Engineer: The target is Exosporium protein C from Cohnella.

Target sequence: MTRLLDARTSQNSSFARSLAIPLLPPSQEALFAVVGLNCLDPSGIVRAEFTASVSIQYEPGGLRDVTISVYRQLVRGNAALSGTVLVYTATLSEPTLVDASVRVFTVSGNDYDIPAEENSAVKYTVYVSGNATGMVRVGPESFSASLYCD

Starting binder: SIARKLIRMIEELDPNFFEELKDEEFAEEMAELAVELLKELYEEGEVSKETYEKIMKAYEKYKPRNPAEFFMVIAGNREINEKIVKKAKEKL

This is the structural model for those sequences.
């Protein structure tokens, strides 16, 4: 029987233009969310469902990619029980823009069959990156995750 | 301490994070600590010259509006944020 183990939200900004944090090209990932989901008395398969959202202001220019990456680590308190594993990545390619514009980039995903231990937590760290200059995080941005067992 | 708050903000991304950083003095202290830790990591060879220079150039080009945004560019960088947390814990 499916049971909700925990649900958490990490929210940096709820409002448009509430931030001005530049992306550092190329390949450097910028943290925008962290959640820890308690895994108490799991039975069956442990899985998570999550949604991530970032808002990017683009300067005029050529094709640019924005990537969201979700990493998982198993922890007990402050102690690591596993290494950090990339479990989800999504890229949105924006074509050449004549004028500055803002885009809200929202993705959802799953992390299935998590090898979680009893009395542990599933920690997600979530990053955004861009492949070129001219991209700025402007808000809103958030991450929410729910942990289940089946 | 300011080091404890830095650690909490990176490890948990405290929901009240931006409200606390509206206090300009606190935000300046957080940004100053992040810069100090970044420089220590760079001097120790834990952060490349390329990464260090990109961070500093990004701030010149985009001129973040306040110390809080400057803090996030440094402390939120995945290449270095675990190292910044580790260095901050050593100062406790």
């Amino acid at each position: 029987m499916t049971r909700l183990l925990d649900a958490r939200t990490s929210q940096n900004s709820s409002f448009a233009r509430s931030l001005a944090i530049p992306l550092l090209p190329p390949s450097q990932e910028a943290l925008f969310a962290v959640v820890g989901l308690n895994c108490l008395d799991p039975s069956g398969i442990v899985r998570a469902e999550f949604t991530a959202s970032v808002s990017i202001q683009y300067e005029p220019g050529g094709l640019r990619d924005v990537t969201i990456s979700v990493y998982r680590q198993l922890v007990r308190g402050n102690a690591a029980l596993s290494g950090t594993v990339l479990v989800y990545t999504a890229t949105l390619s924006e074509p050449t823009l004549v004028d500055a514009s803002v885009r809200v980039f929202t993705v959802s995903g799953n992390d299935y069959d998590i090898p979680a231990e009893e009395n542990s937590a599933v920690k997600y760290t979530v990053y955004v990156s861009g492949n070129a200059t001219g991209m700025v995080r402007v808000g809103p941005e958030s991450f929410s995750a729910s942990l289940y067992c089946d | 301490s300011i080091a404890r708050k830095l650690i909490r903000m990176i490890e948990e991304l405290d929901p009240n994070f931006f409200e606390e950083l509206k206090d300009e003095e606190f935000a300046e202290e957080m940004a100053e600590l992040a810069v100090e830790l970044l420089k220590e990591l760079y001097e120790e060879g834990e952060v490349s010259k390329e990464t260090y220079e990109k961070i500093m150039k990004a701030y010149e080009k985009y001129k973040p509006r306040n110390p809080a945004e400057f803090f996030m560019v440094i402390a939120g960088n995945r290449e270095i944020n675990e190292k910044i947390v580790k260095k901050a814990k050593e100062k406790l």

Analyst: All structures and binding effects here are computed predictions, not laboratory measurements.

Engineer: Would E11->V, in the binder's first helix, improve it?

Analyst: Probably not; it looks worse. E11 only grazes the target's K123, yet valine leaves no reliable pose. Losing a charge attraction may matter, but so faint a contact explains little.

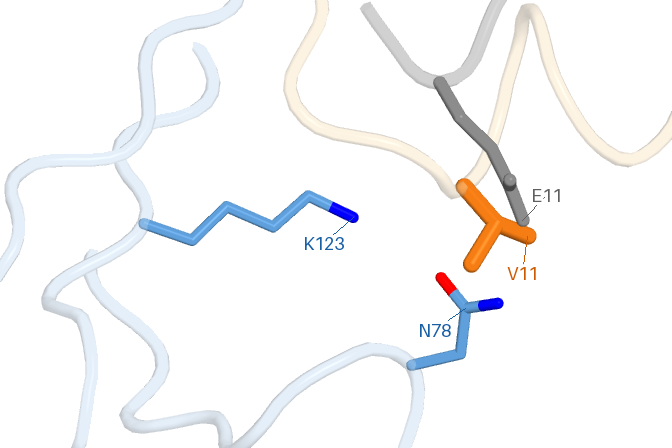
E11->V near target N78 and K123, with the old side chain gray, the new one orange and target residues blue. Dashes in these pictures mark polar contacts in a single prediction; some don't hold up in repeat predictions, and the text doesn't count them.

Engineer: Does the V73->L variant lose affinity?

Analyst: No, it gains predicted affinity and becomes the current lead. From helix 5, valine touches the target's P22 and L24; leucine also reaches I21. The longer side chain presumably covers this hydrophobic loop better.

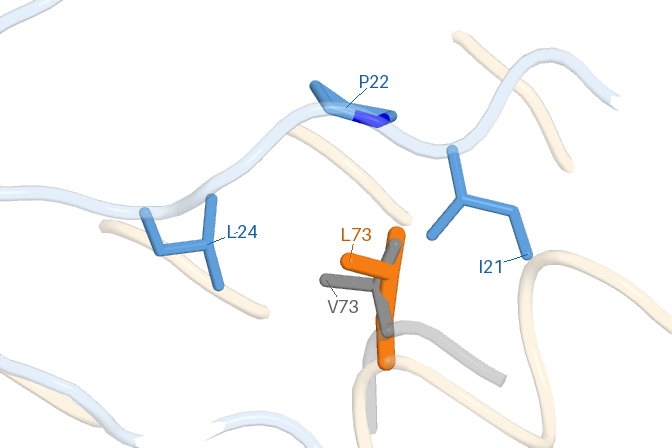
V73->L with target I21, P22 and L24.

Engineer: Does E69->A help or hurt?

Analyst: It is predicted to hurt. E69, also in helix 5, hydrogen-bonds to the target's A20 backbone and rests against A20 and I21. Alanine cannot make that bond. The pose shifts, and binder L13, F17 and F18 lose their former partners.

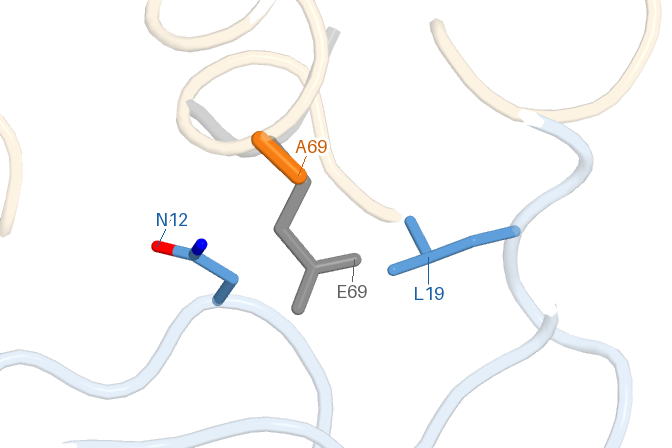
E69->A near target N12 and L19, with the old binder laid onto the new pose.

Engineer: Would Y62->N, E69->D and L73->V make the binder better?

Analyst: Probably not; the combination looks worse. N62 trades packing on the target's P22 for a hydrogen bond to the A20 backbone, which the shorter D69 loses. V73 touches only I21. Smaller side chains may leave the loop too thinly covered.

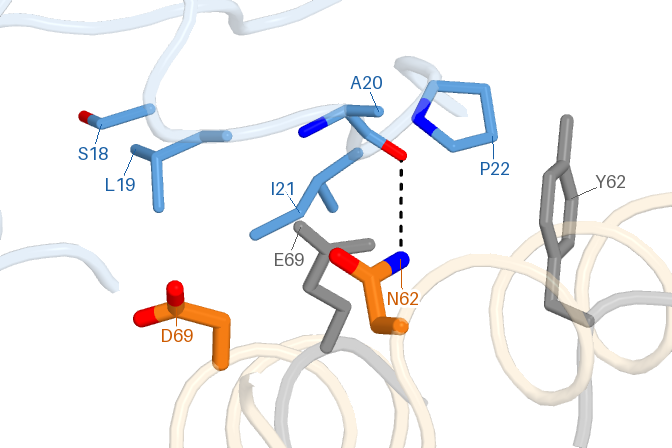
E69->D and Y62->N along target S18 to P22.

Engineer: Does a variant with L13->I, Y62->M, L73->E and E82->Q lose affinity?

Analyst: Yes, the predicted loss is large, with no dependable pose. L13 had nestled against the target's G36, V75 and K123, and Y62 against P22, while E82 had no lasting contact. A charge at 73, facing hydrophobic residues, is a plausible cause, though not isolated.

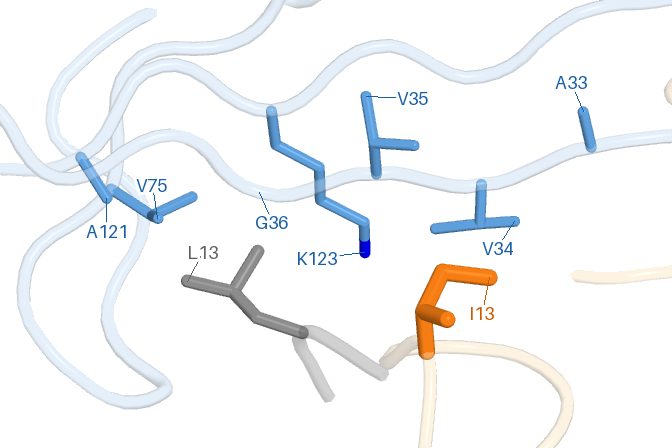
L13->I near target G36, V75 and K123, with the variant laid onto the earlier pose.

Engineer: Do K54->F, L73->V and G76->T help or hurt?

Analyst: They hurt badly in the prediction. F54 swaps a hydrogen bond to the target's P25 backbone for packing on L24 and P25, and V73 gives up I21. T76 keeps the backbone bond to target L31 and adds packing, but binder F17 loses L31. Threonine might crowd that strand; the blame cannot be assigned.

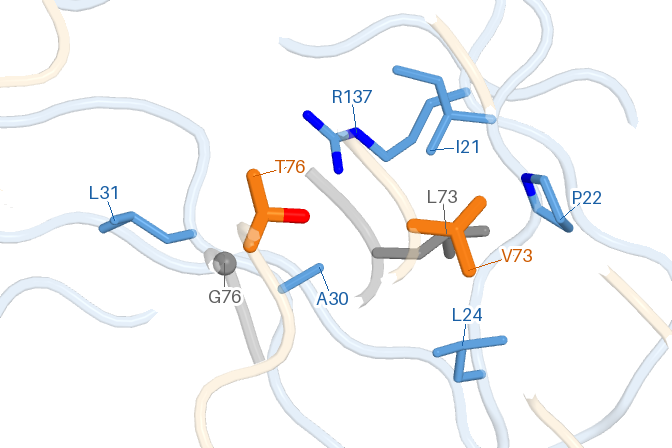
G76->T and L73->V near target I21, P22, L24 and L31.

Engineer: Would P15->Y, K54->I, L73->D and R78->W be an improvement?

Analyst: Probably not; this looks far worse, without a convincing pose. The binder's contacts from P15 to target R8 and from K54 to P25 go with it. Tryptophan cannot reproduce R78's salt bridge to target E29, and aspartate again puts charge against the hydrophobic loop. Either could be costly.

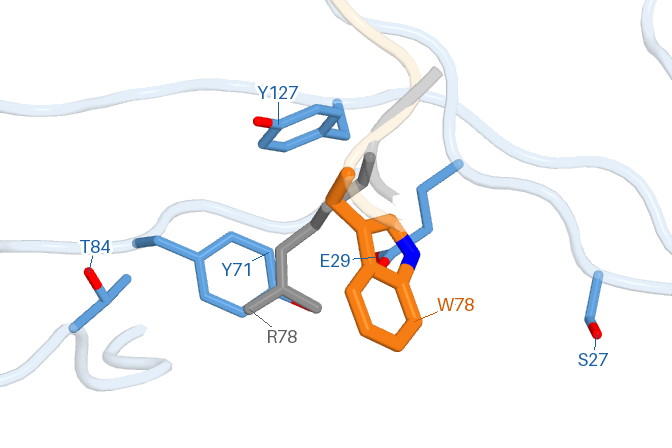
R78->W near target E29, Y71 and Y127, with the variant laid onto the earlier pose.

Engineer: Does the E69->K variant lose affinity?

Analyst: Yes, predicted affinity falls sharply, and no pose is trustworthy. Lysine reverses the charge and cannot accept a hydrogen bond from the target's A20 backbone. It may also be repelled by the target's nearby R137.

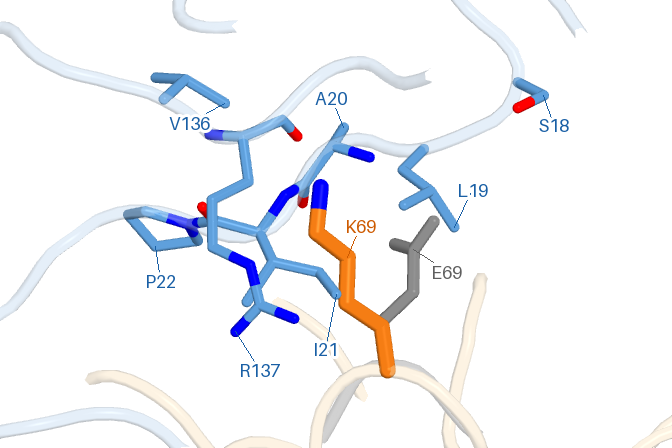
E69->K near target A20, I21 and R137, with the variant laid onto the earlier pose.

Engineer: Does the loop mutation P15->D help or hurt?

Analyst: It is predicted to help, and joins the current lead. Proline touches the target's R8, whereas aspartate lies against V35, and binder L13 loses K123. These contacts do not explain the gain.

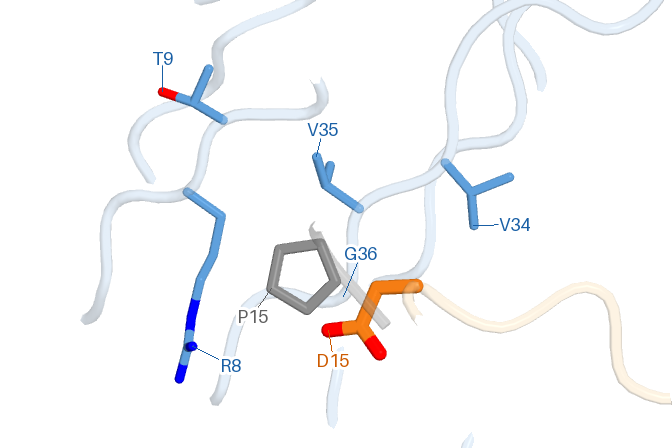
P15->D near target R8 and V35.

Engineer: Would K54->F, A58->Q and N81->Q make the binder better?

Analyst: Probably, yes, and the current lead takes all three. In helix 4, K54 by now only brushes the target's L24 and P25, while phenylalanine covers L23 through P25. Q58 stays on P22, and Q81 gains a hydrogen bond to target Y127. Credit is uncertain, especially as F54 also appeared in a losing step.

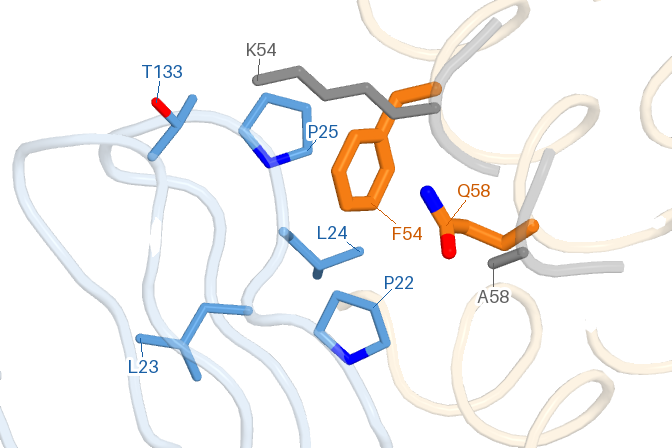
K54->F and A58->Q beside target P22 to P25.

Engineer: Does a variant with E12->N, T51->N, N77->I and I80->F lose affinity?

Analyst: No, it gains predicted affinity and is the new current lead. N51 and I77 give up hydrogen bonds to the target's Q28 and, with F80, gather around L24; I77 also touches Q28 and A30. Binder N12 keeps its backbone bond to target K123 but leaves N78. Burying L24 plausibly drives the gain, though no mutation is isolated.

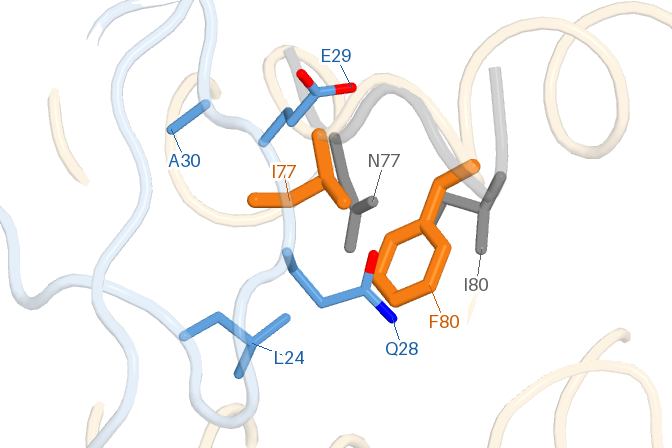
N77->I and I80->F near target L24, Q28 and A30.

Engineer: Do N51->T, M72->Q, G76->A and I77->S help or hurt?

Analyst: They are predicted to hurt. Q72 still touches the target's I21, and A76 still bonds to L31. S77 regains a hydrogen bond to Q28, but positions 51, 77 and 80 all leave L24. That suggests covering L24 is worth more than this polar contact.

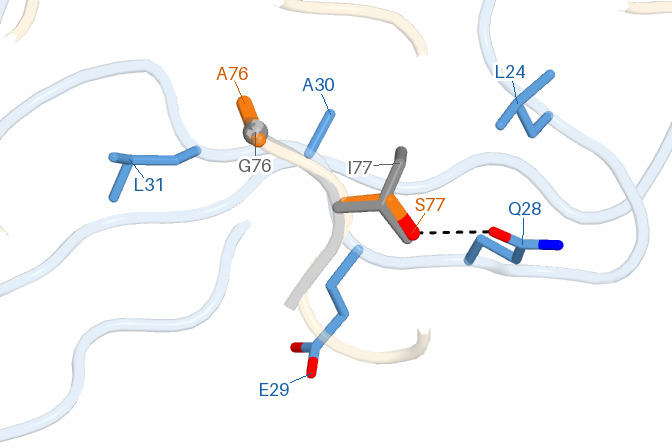
I77->S and G76->A near target L24, Q28 and L31.

Engineer: Would I55->R, E69->L, M72->Y and R78->M improve the binder?

Analyst: Probably not; it looks far worse, with no credible pose. Arginine replaces a hydrophobic contact on the target's L24, tyrosine adds bulk by I21, and the side chains bonding to A20 and E29 are removed. Any of these might contribute.

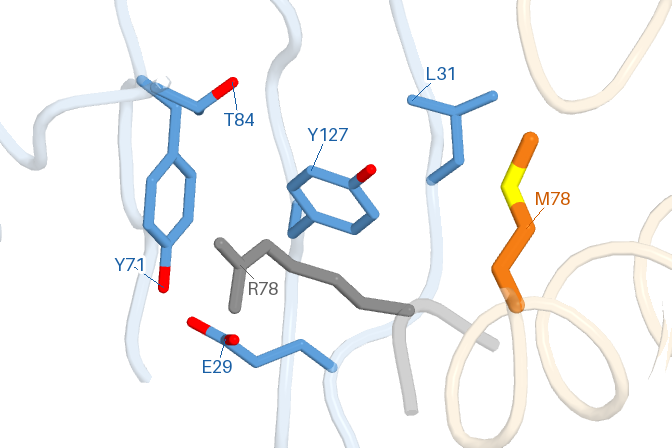
R78->M near target E29, Y71 and Y127, with the variant laid onto the earlier pose.

Engineer: Does the E79->Q variant lose affinity?

Analyst: No, predicted affinity is preserved, and the current lead stays. In helix 6, glutamine exchanges a hydrogen bond to the target's Q28 for bonding to E29, apparently an even trade.

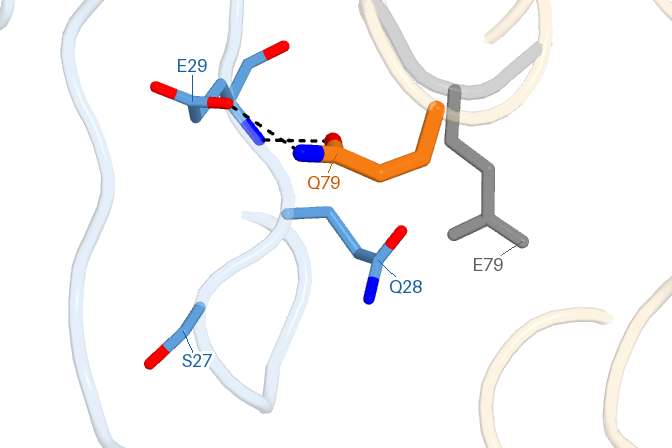
E79->Q with target S27, Q28 and E29.

Engineer: Do E69->A, M72->Q and E79->Q help or hurt?

Analyst: Neither, by prediction, so none is kept. A69 and Q72 touch the target's I21, and Q79 bonds to E29. Losing the A20 bond hurt earlier but is tolerated here, perhaps because the added packing or the accompanying mutations compensate.

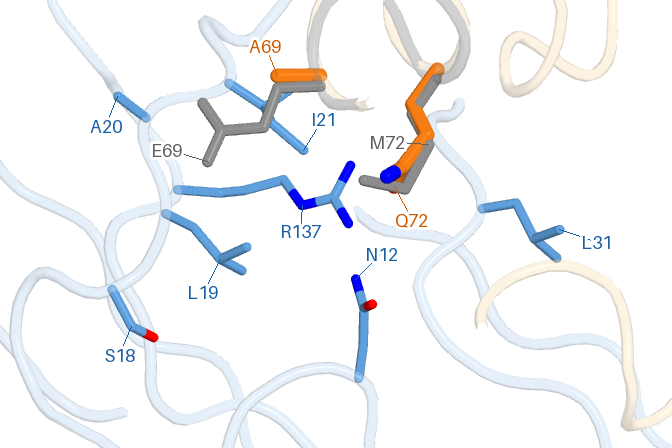
E69->A and M72->Q near target L19, A20 and I21.

Engineer: Would E28->K make the binder better?

Analyst: Probably not; it looks unchanged. Neither side chain at this helix 3 position makes lasting contact with the target, which likely explains the indifference to charge.

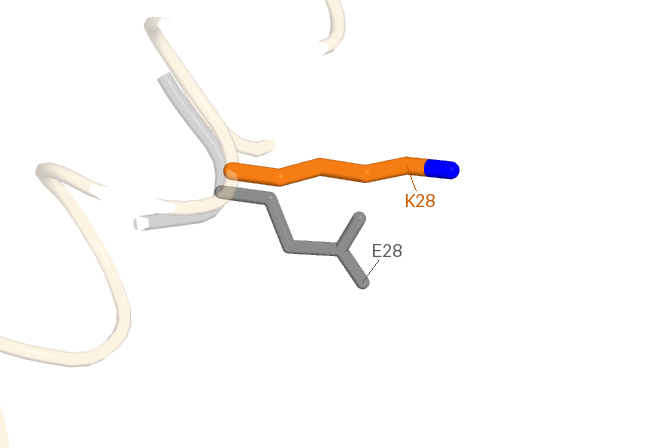
E28->K, with no target residue close enough to draw.

Engineer: Does a variant with F70->A, M72->Q and E79->Q lose affinity?

Analyst: No, predicted affinity holds, and the current lead stands. Position 70 has no regular target partner either way, Q72 keeps the target's I21, and Q79 again engages E29. Binder F54 slips off P25 and I77 off Q28 at no evident net cost.

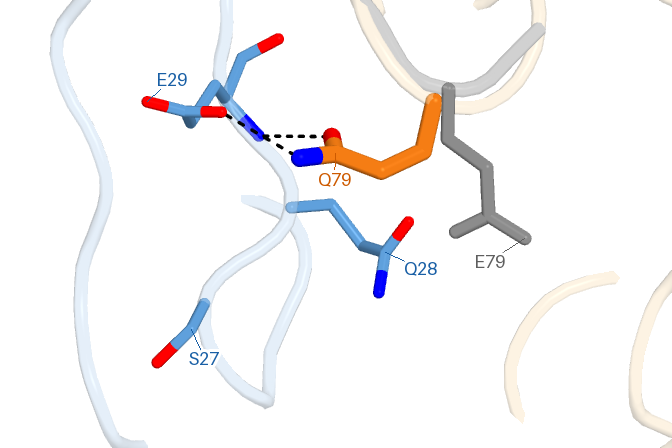
E79->Q beside target S27, Q28 and E29.

Engineer: Which design is best overall?

Analyst: The one carrying E12->N, P15->D, T51->N, K54->F, A58->Q, V73->L, N77->I, I80->F and N81->Q. Its predicted binding is far better than the start's, with a confidently modelled interface.

Final binder: SIARKLIRMIENLDDNFFEELKDEEFAEEMAELAVELLKELYEEGEVSKENYEFIMKQYEKYKPRNPAEFFMLIAGIREFQEKIVKKAKEKL

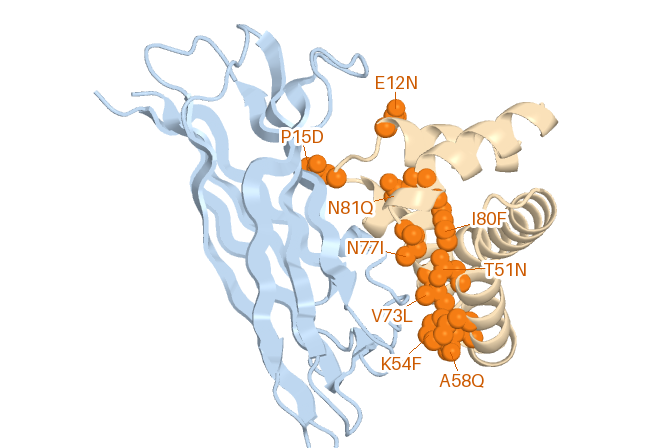
The final complex, with the target pale blue, the binder pale orange and side chains that differ from the start as orange spheres.

Engineer: What does this target want from a binder?

Analyst: The predictions favor largely hydrophobic cover for its I21 to P25 loop. Binder F54, I55, I77 and F80 surround L24 alongside N51, while Q58 and Y62 rest on P22. Leucine beats valine at 73, although its contacts are not steady in the final model. Binder F17 and F18 add aromatic packing on the L31 strand.

Polar contacts appear to position the binder: G76 and R78 bond through their backbones to target L31 and E29, R78 adds a salt bridge to E29, Q81 bonds to Y127, and the backbones at 12 and 13 hold K123. Glutamate suits 69, facing the A20 backbone, though it is not always essential. Positions 28, 70, 72 and 79 tolerate some change.

The predictions argue against lysine at 69 and valine at 11. Less certainly, since these came only in combinations, they discourage acidic residues at 73, replacing G76 or R78, and trading cover on the target's L24 for a small polar side chain.